A histidine that follows a proline–glycine loop is the most distinctive residue of this site, which lies on a cupredoxin family protein from Pseudomonadota. The binder was a 91-residue minibinder. All structures and effects described here came from computational prediction, and none was confirmed by experiment.

Target sequence: MKHLLVASALMLVSLSSLASSSHGYAFGAPAEASQATRTIEVKLKDIAFDPASLQVKAGETVRFVLVNEGNLPHEFNLGSKAMHVEHQKEMIAMQGKLFTGHGGHEHHAANTVLLQPGQRGELTWTFSKSAPIEFACNVPGHYQAGMVGPITIE

Starting binder sequence: MKKKFKVEVLKPSEKAVEKIKNYEEEYEIFKKYLKKVEKAVEEAEDLEELVELIEENAGKYFGIFKIDNNTLMLFFISKGYYHLILITLEE

Modelled complex:
Amino acid sequence: MKHLLVASALMLVSLSSLASSSHGYAFGAPAEASQATRTIEVKLKDIAFDPASLQVKAGETVRFVLVNEGNLPHEFNLGSKAMHVEHQKEMIAMQGKLFTGHGGHEHHAANTVLLQPGQRGELTWTFSKSAPIEFACNVPGHYQAGMVGPITIE
Amino acid sequence: MKKKFKVEVLKPSEKAVEKIKNYEEEYEIFKKYLKKVEKAVEEAEDLEELVELIEENAGKYFGIFKIDNNTLMLFFISKGYYHLILITLEE
């Protein structure tokens, strides 16, 4: 069934190939921590990231170790500016469900980690060459208040 | 027992402020409407009433986001200027 979906979507080219894990994101894919060759600690503060910018290489797998040192809930989200703008609309619509898992789904995606004050988390990512992206907090208002940084993928 | 709310004002980053040509003027407007928020905080008995009072008295200038049952985040909306106000129910 899944092979049918892949084959019929693409072409007459012989295609056993590839539901690539990068299929969902132009800038790469989630990865396991054991695949990382570098670990970067990112501190989330009210209203900032430390470091304020990131540099990575295309093809590199980076393990991000995240610590929310602030008194507010925060997010570490990888994406283009357009993706952040769209995600902000989603988070505004959540209206008090942001960190709750009751009977429904919390806000989960492979490219984001939501952190309560004092909470630690991790995100491991293999980067692909792409247009410029950002890491950001999309808790409403936080991006606009400056909780965003550039990621240079070289 | 009347509820207590903690109000914290969080400044935007220097990078965000650099996008605002008339920061001093926008900050004075913010302070004016912050006073309306503070009055709502003093008058409200619970978070739902607080939201209603803020919407009535300052809603054109503040976006309101409910983080959880005890916490509101307000963000000031004026010509691209953003100040954040965290309001937490302490009781």
């Amino acid at each position: 069934m899944k092979h049918l979906l892949v084959a019929s979507a693409l072409m007459l080219v012989s295609l056993s190939s590839l539901a690539s894990s990068s299929h969902g994101y132009a800038f790469g894919a989630p990865a396991e921590a054991s695949q990382a060759t570098r670990t970067i600690e990112v501190k989330l503060k009210d209203i900032a990231f430390d470091p304020a910018s990131l540099q990575v290489k295309a093809g590199e797998t980076v393990r991000f170790v995240l610590v929310n040192e602030g008194n507010l809930p925060h997010e570490f989200n990888l994406g283009s500016k357009a993706m952040h703008v769209e995600h902000q609309k989603e988070m505004i619509a959540m209206q008090g469900k942001l960190f709750t898992g009751h009977g429904g789904h919390e806000h989960h995606a492979a490219n984001t980690v939501l952190l309560q004050p004092g909470q630690r988390g991790e995100l491991t990512w293999t980067f692909s060459k792409s247009a410029p992206i950002e890491f950001a907090c999309n808790v409403p208002g936080h991006y606009q208040a400056g909780m965003v940084g550039p990621i240079t993928i070289e | 027992m009347k509820k207590k709310f903690k109000v914290e004002v969080l400044k935007p980053s220097e990078k965000a402020v650099e996008k605002i040509k008339n920061y001093e003027e926008e900050y004075e407007i913010f302070k004016k409407y912050l006073k309306k928020v503070e009055k709502a905080v003093e008058e409200a008995e619970d978070l739902e009433e607080l939201v209603e009072l803020i919407e009535e008295n300052a809603g054109k200038y503040f976006g309101i986001f409910k983080i959880d049952n005890n916490t509101l985040m307000l963000f000031f909306i004026s010509k691209g200027y953003y100040h954040l106000i965290l309001i937490t129910l302490e009781e």

Residues belong to the binder unless they are identified as the target's.

The first design introduced K15P, A16I and K66R into the starting binder. In the first helix, K15 had grazed target V148 and A16 had rested on target A145, while K66, in the second strand, had shared a backbone hydrogen bond with target G96. The mutations were predicted to destabilize the complex and were discarded. No reliable binding arrangement emerged. Proline may have disturbed the helix, or isoleucine crowded the space that alanine had occupied.

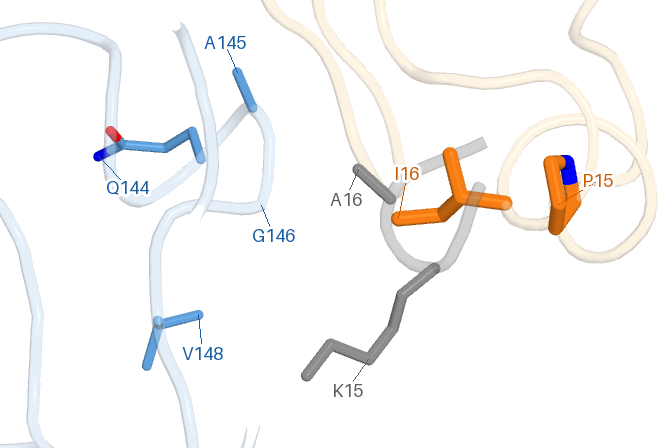
A16I and K15P laid onto the earlier pose near target Q144, A145, G146 and V148, with old side chains gray, new ones orange and target residues blue. In every panel, a dashed line is a polar contact in that particular model; the text counts only contacts that most of the models share.

The second design, also made from the starting binder, carried L10V and F75K. In the first strand L10 had touched target I47 and L72, and in the third F75 had covered target P140 and G141. Affinity was expected to fall, so neither was kept. The binder could not be placed with confidence, perhaps because valine had less reach or because lysine brought a charge to a nonpolar patch.

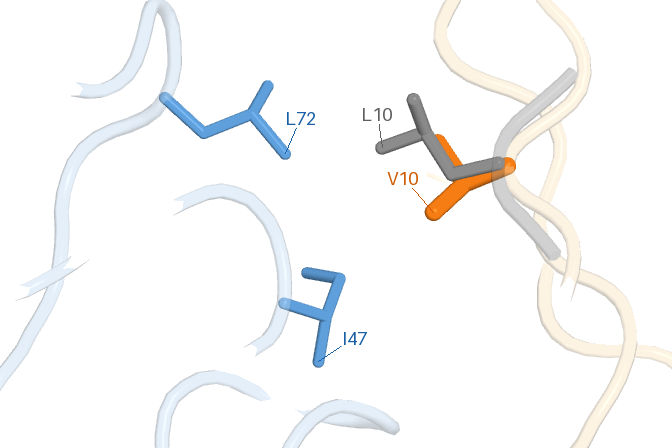
L10V laid onto the earlier pose beside target I47 and L72.

F65I and L84F were tested next. F65, in the second strand, had lain against target M91, I92, Q95, L98 and P140, and L84, in the fourth, against target I47, G141, H142 and A145. This pair was predicted to destabilize the complex, leaving the starting binder in place. The binding geometry was uncertain. Both positions stayed hydrophobic, which suggested that shape mattered as well as polarity.

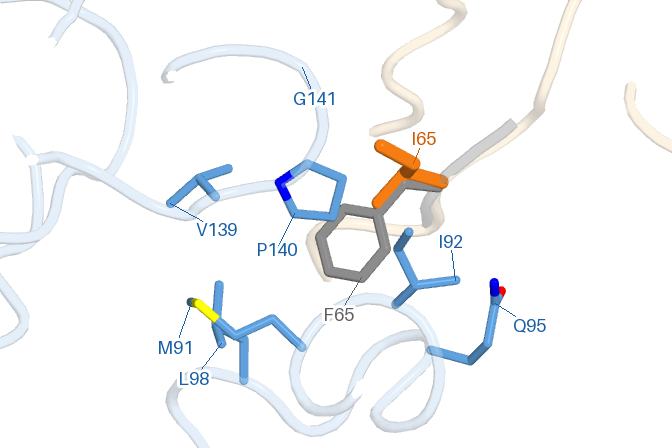
F65I laid onto the earlier pose among target M91, I92, Q95, L98 and P140.

The fourth design combined the loop mutations S13T and S78D. S13 had been hydrogen-bonded to the backbone of target A145, whereas S78 had no persistent contact. Together they were expected to enhance affinity, giving the best design so far. T13 retained the backbone-to-backbone bond and reached target G146, and D78 stayed clear. Threonine's extra methyl group may have improved the fit, although other contacts also shifted: Y81 met target G141, L10 left target L72 and A16 left target A145.

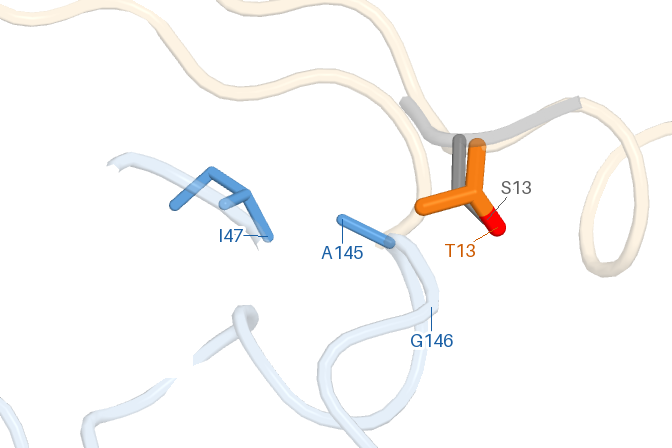
S13T with target I47, A145 and G146.

To this were added F75Y and L84I. F75 had by then been touching target I92 and P140, and L84 target I47, G141 and H142. The prediction was a more stable complex, and both mutations were carried forward. Y75 lay over target P140 and G141, and I84 kept the leucine's partners. L10 regained target L72, and F65 picked up target I92 and M94. Retaining an aromatic ring while introducing isoleucine, which favors strands, may have seated the sheet better.

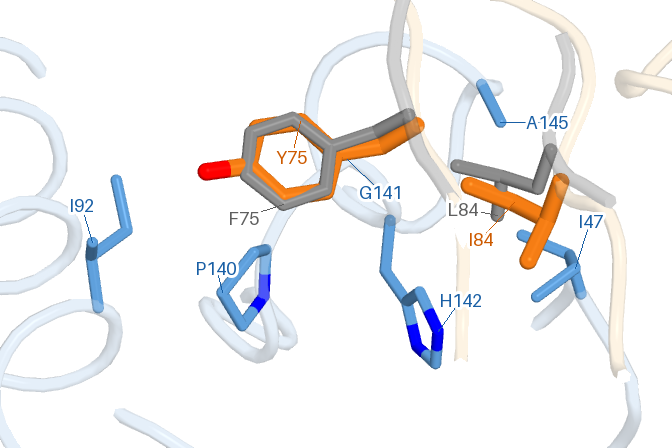
L84I and F75Y with target I47, I92, P140, G141 and H142.

The sixth design comprised P12T, F65L, I84T and L86I. Loop residue P12 had touched target A145, and F65 the target's M91, I92, M94, Q95, L98 and P140. In the fourth strand, I84 had met target I47, G141 and H142, and L86 target L72. The set was expected to reduce affinity sharply and was rejected. No dependable model of the complex was obtained. Losing the ring at 65 and placing a hydroxyl at 84 were plausible causes, but neither was tested alone.

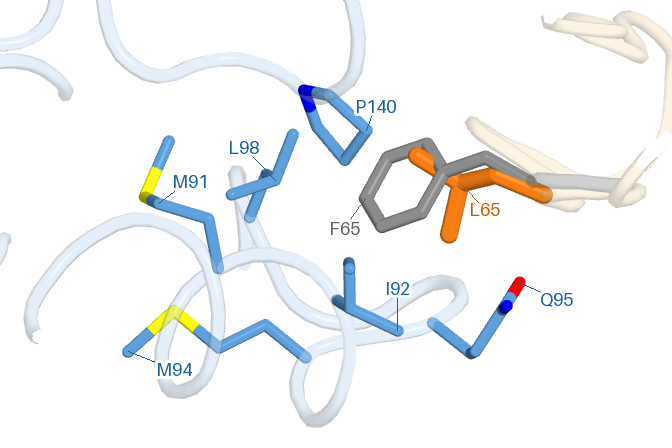
F65L laid onto the earlier pose near target M91, I92, M94, Q95, L98 and P140.

L10E, F65R and K66E followed. L10 had touched target D46, I47 and L72, F65 had occupied the patch just described, and the backbone of K66 had hydrogen-bonded to target Q95 and G96. Severe destabilization was predicted, and the fifth design remained the best so far. The binder's placement was unresolved. Charged groups are costly to bury against nonpolar surfaces, and E10 might also have been repelled by target D46.

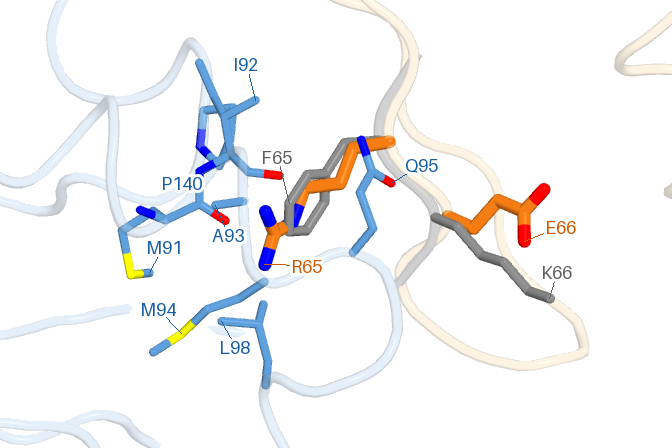
F65R and K66E laid onto the earlier pose near target I92, M94, Q95, L98 and P140.

The eighth design brought in L10I, V17I and M73F. L10 had adjoined target D46, I47 and L72, helical V17 had made no lasting contact, and M73, in the third strand, had touched target V139, P140 and H142. These mutations were expected to enhance affinity and were retained. I10 met target D46 and L72, I17 stayed off the interface, and F73 spanned target L72, P73, V139 and H142. Y82 also engaged target Q144 and A145, while F65 traded target I92 and M94 for F99. A rigid ring may have filled the space around position 73 better than flexible methionine, though its contribution was not isolated.

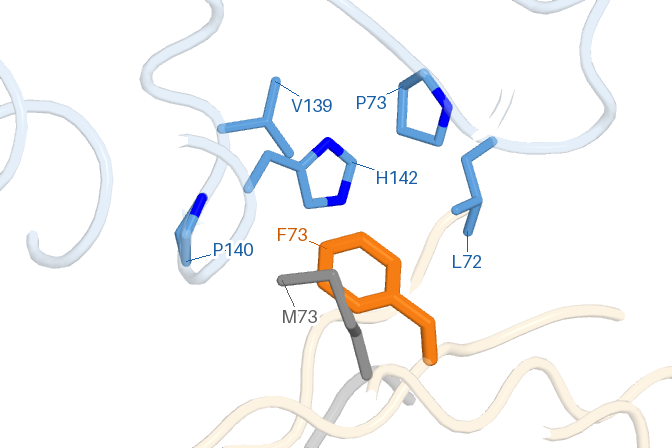
M73F among target L72, P73, V139, P140 and H142.

V51I, T71S and Y81F altered the third helix, the third strand and a loop, respectively. None of the original residues had been in regular contact with the target at that stage. The combination was predicted to stabilize the complex and became the best design so far. The replacements made no regular contacts either, so the interface did not explain the gain.

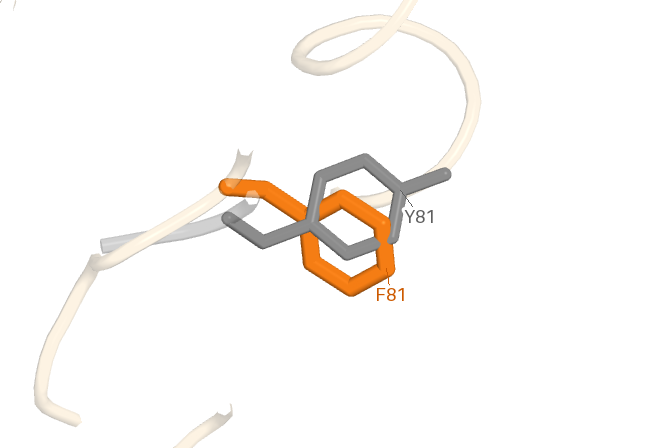
Y81F, with no target residue near enough to be drawn.

The tenth design paired Y82P with L86F. Loop residue Y82 had leaned on target Q144 and A145, and L86 on target L72. Expected affinity was essentially unchanged, and the pair was not adopted. P82 kept the tyrosine's partners and F86 extended to target N71, but I84 lost target L72 and F65 lost target F99. The gains and losses may have cancelled.

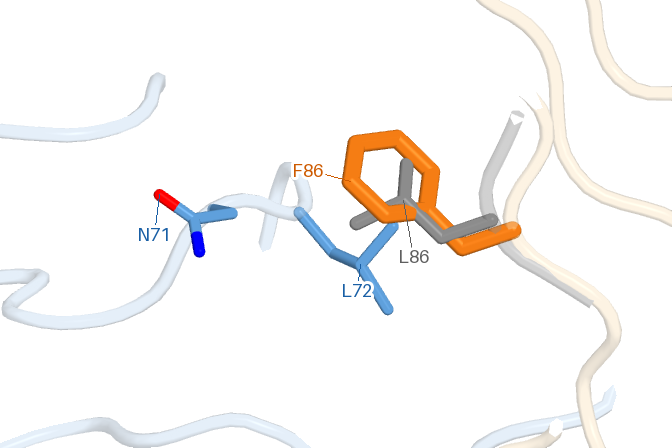
L86F beside target N71 and L72.

Y82P and L86F were then combined with I29K, at a second-helix position that had not engaged the target. Y82 and L86 had the same prior contacts as before. Predicted stability again stayed about level, so the ninth design remained the best so far. K29 made no lasting contact, and F86 again reached target N71 as I84 lost target L72. The surface contacted seemed to have been redistributed with little net benefit.

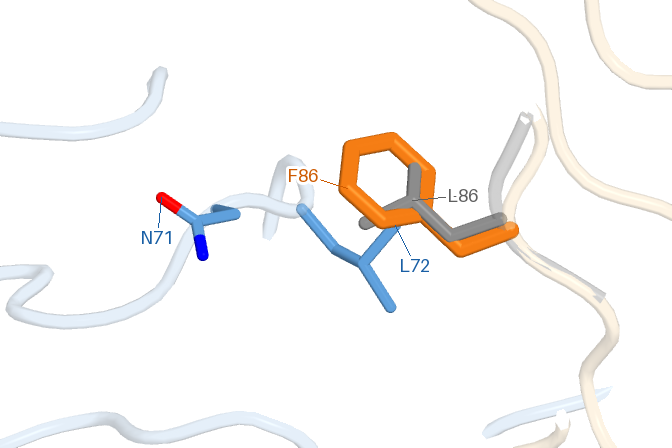
L86F with target N71 and L72.

The twelfth design contained I64E, F65Y, I77V and I84V. In the second strand, I64 had brushed target Q95 and F65 had touched target Q95, L98, F99 and P140. Loop residue I77 had lacked a regular partner, and I84 had met target L72, G141 and H142. A large reduction in affinity was expected, and the mutations were dropped. The binder shifted: Y65 moved to target P73 and G96, V84 kept only target L72, and Y75 lost a hydrogen bond to target Q95. E64 and V77 made no sustained contact. Valine may have been too short to reach the target's histidine, though the shift obscured individual effects.

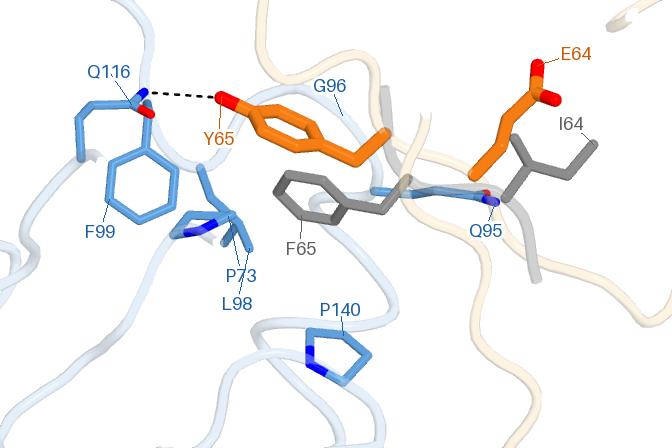
F65Y and I64E near target P73, Q95, G96, L98, F99 and P140.

Next came P12E and I64N, replacing residues that had rested on target A145 and lightly touched target Q95, respectively. The complex was predicted to be strongly destabilized, and neither mutation was kept. No trustworthy arrangement was found. Proline may have held its loop in shape for the neighboring hydrogen bond at T13, and glutamate would have put a charge near target D46.

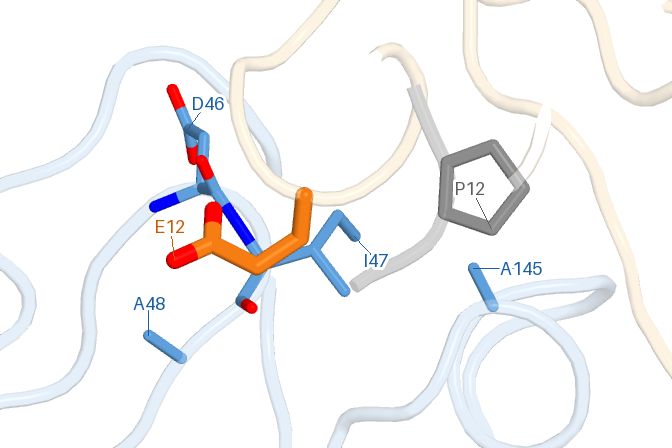
P12E laid onto the earlier pose near target D46, I47, A48 and A145.

The fourteenth design introduced E26K in the second helix, L72I in the third strand, and F76G and Y82P in loops. Only Y82 had consistently touched the target, at its Q144 and A145. Enhanced affinity was expected, and all four were carried forward. P82 preserved those contacts and the other new residues made none. I67 reached target P117, F73 exchanged target H142 for P140, and Y75 lost its hydrogen bond to target Q95. Because Y82P had brought no net gain alongside L86F, the benefit may have come indirectly from the other mutations.

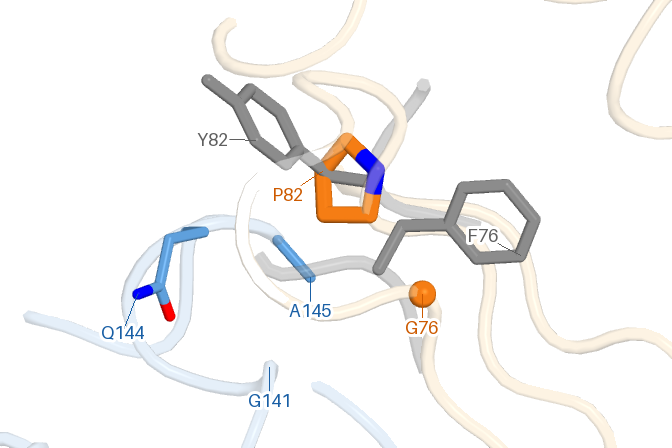
Y82P and F76G near target G141, Q144 and A145.

F65Y, K66R and F73L were then applied. F65 had touched target Q95 and P140, K66 had no stable contact, and F73 had covered target L72, P73, V139 and P140. These mutations were predicted to destabilize the complex and were set aside. Y65 spread across more of the target and hydrogen-bonded to the backbone of its G96, and R66 formed backbone bonds with target Q95 and G96. L73, however, only skimmed its neighbors. The added hydrogen bonds possibly failed to compensate for the lost aromatic packing.

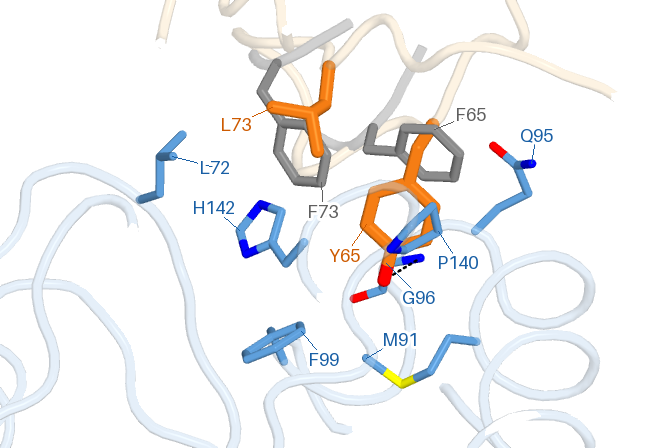
F65Y and F73L among target L72, Q95, G96, P140 and H142.

The fourteenth design was the best overall, with a confidently modelled interface and far higher expected affinity than the starting binder.

Final binder sequence: MKKKFKVEVIKPTEKAIEKIKNYEEKYEIFKKYLKKVEKAVEEAEDLEELIELIEENAGKYFGIFKIDNNSIFLYGIDKGFPHIILITLEE

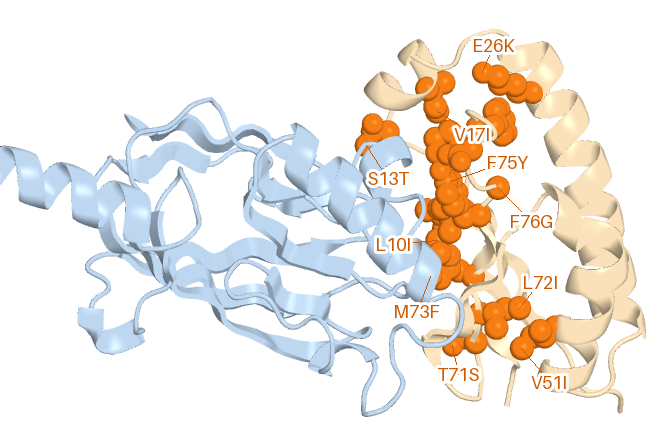
The whole final complex, with the target pale blue, the binder pale orange and side chains that differ from the start as orange spheres.

For this target, the predictions favored a largely nonpolar sheet face laid across the target's L72, P73 and V139 to H142. Aromatic side chains suited the center, with F65 against target Q95 and P140, F73 over target L72, P73, V139 and P140, and Y75 on target P140 and G141. Medium-sized aliphatic residues completed the face: I10 beside target D46 and L72, I67 on target P73 and P117, I84 against target L72, G141 and H142, and leucine at 86, where phenylalanine also appeared tolerated. At the edge, P12, A16 and P82 fitted around target A145, and T13 hydrogen-bonded to its backbone.

The predictions disfavored charges at 10, 12, 65 and 75, smaller side chains at 10, 73 and 84, phenylalanine at 84, and polar residues at 64. Every design that replaced F65 or P12 fared worse. Because mutations always came in groups, these preferences were inferred from combinations and were not established for any single residue.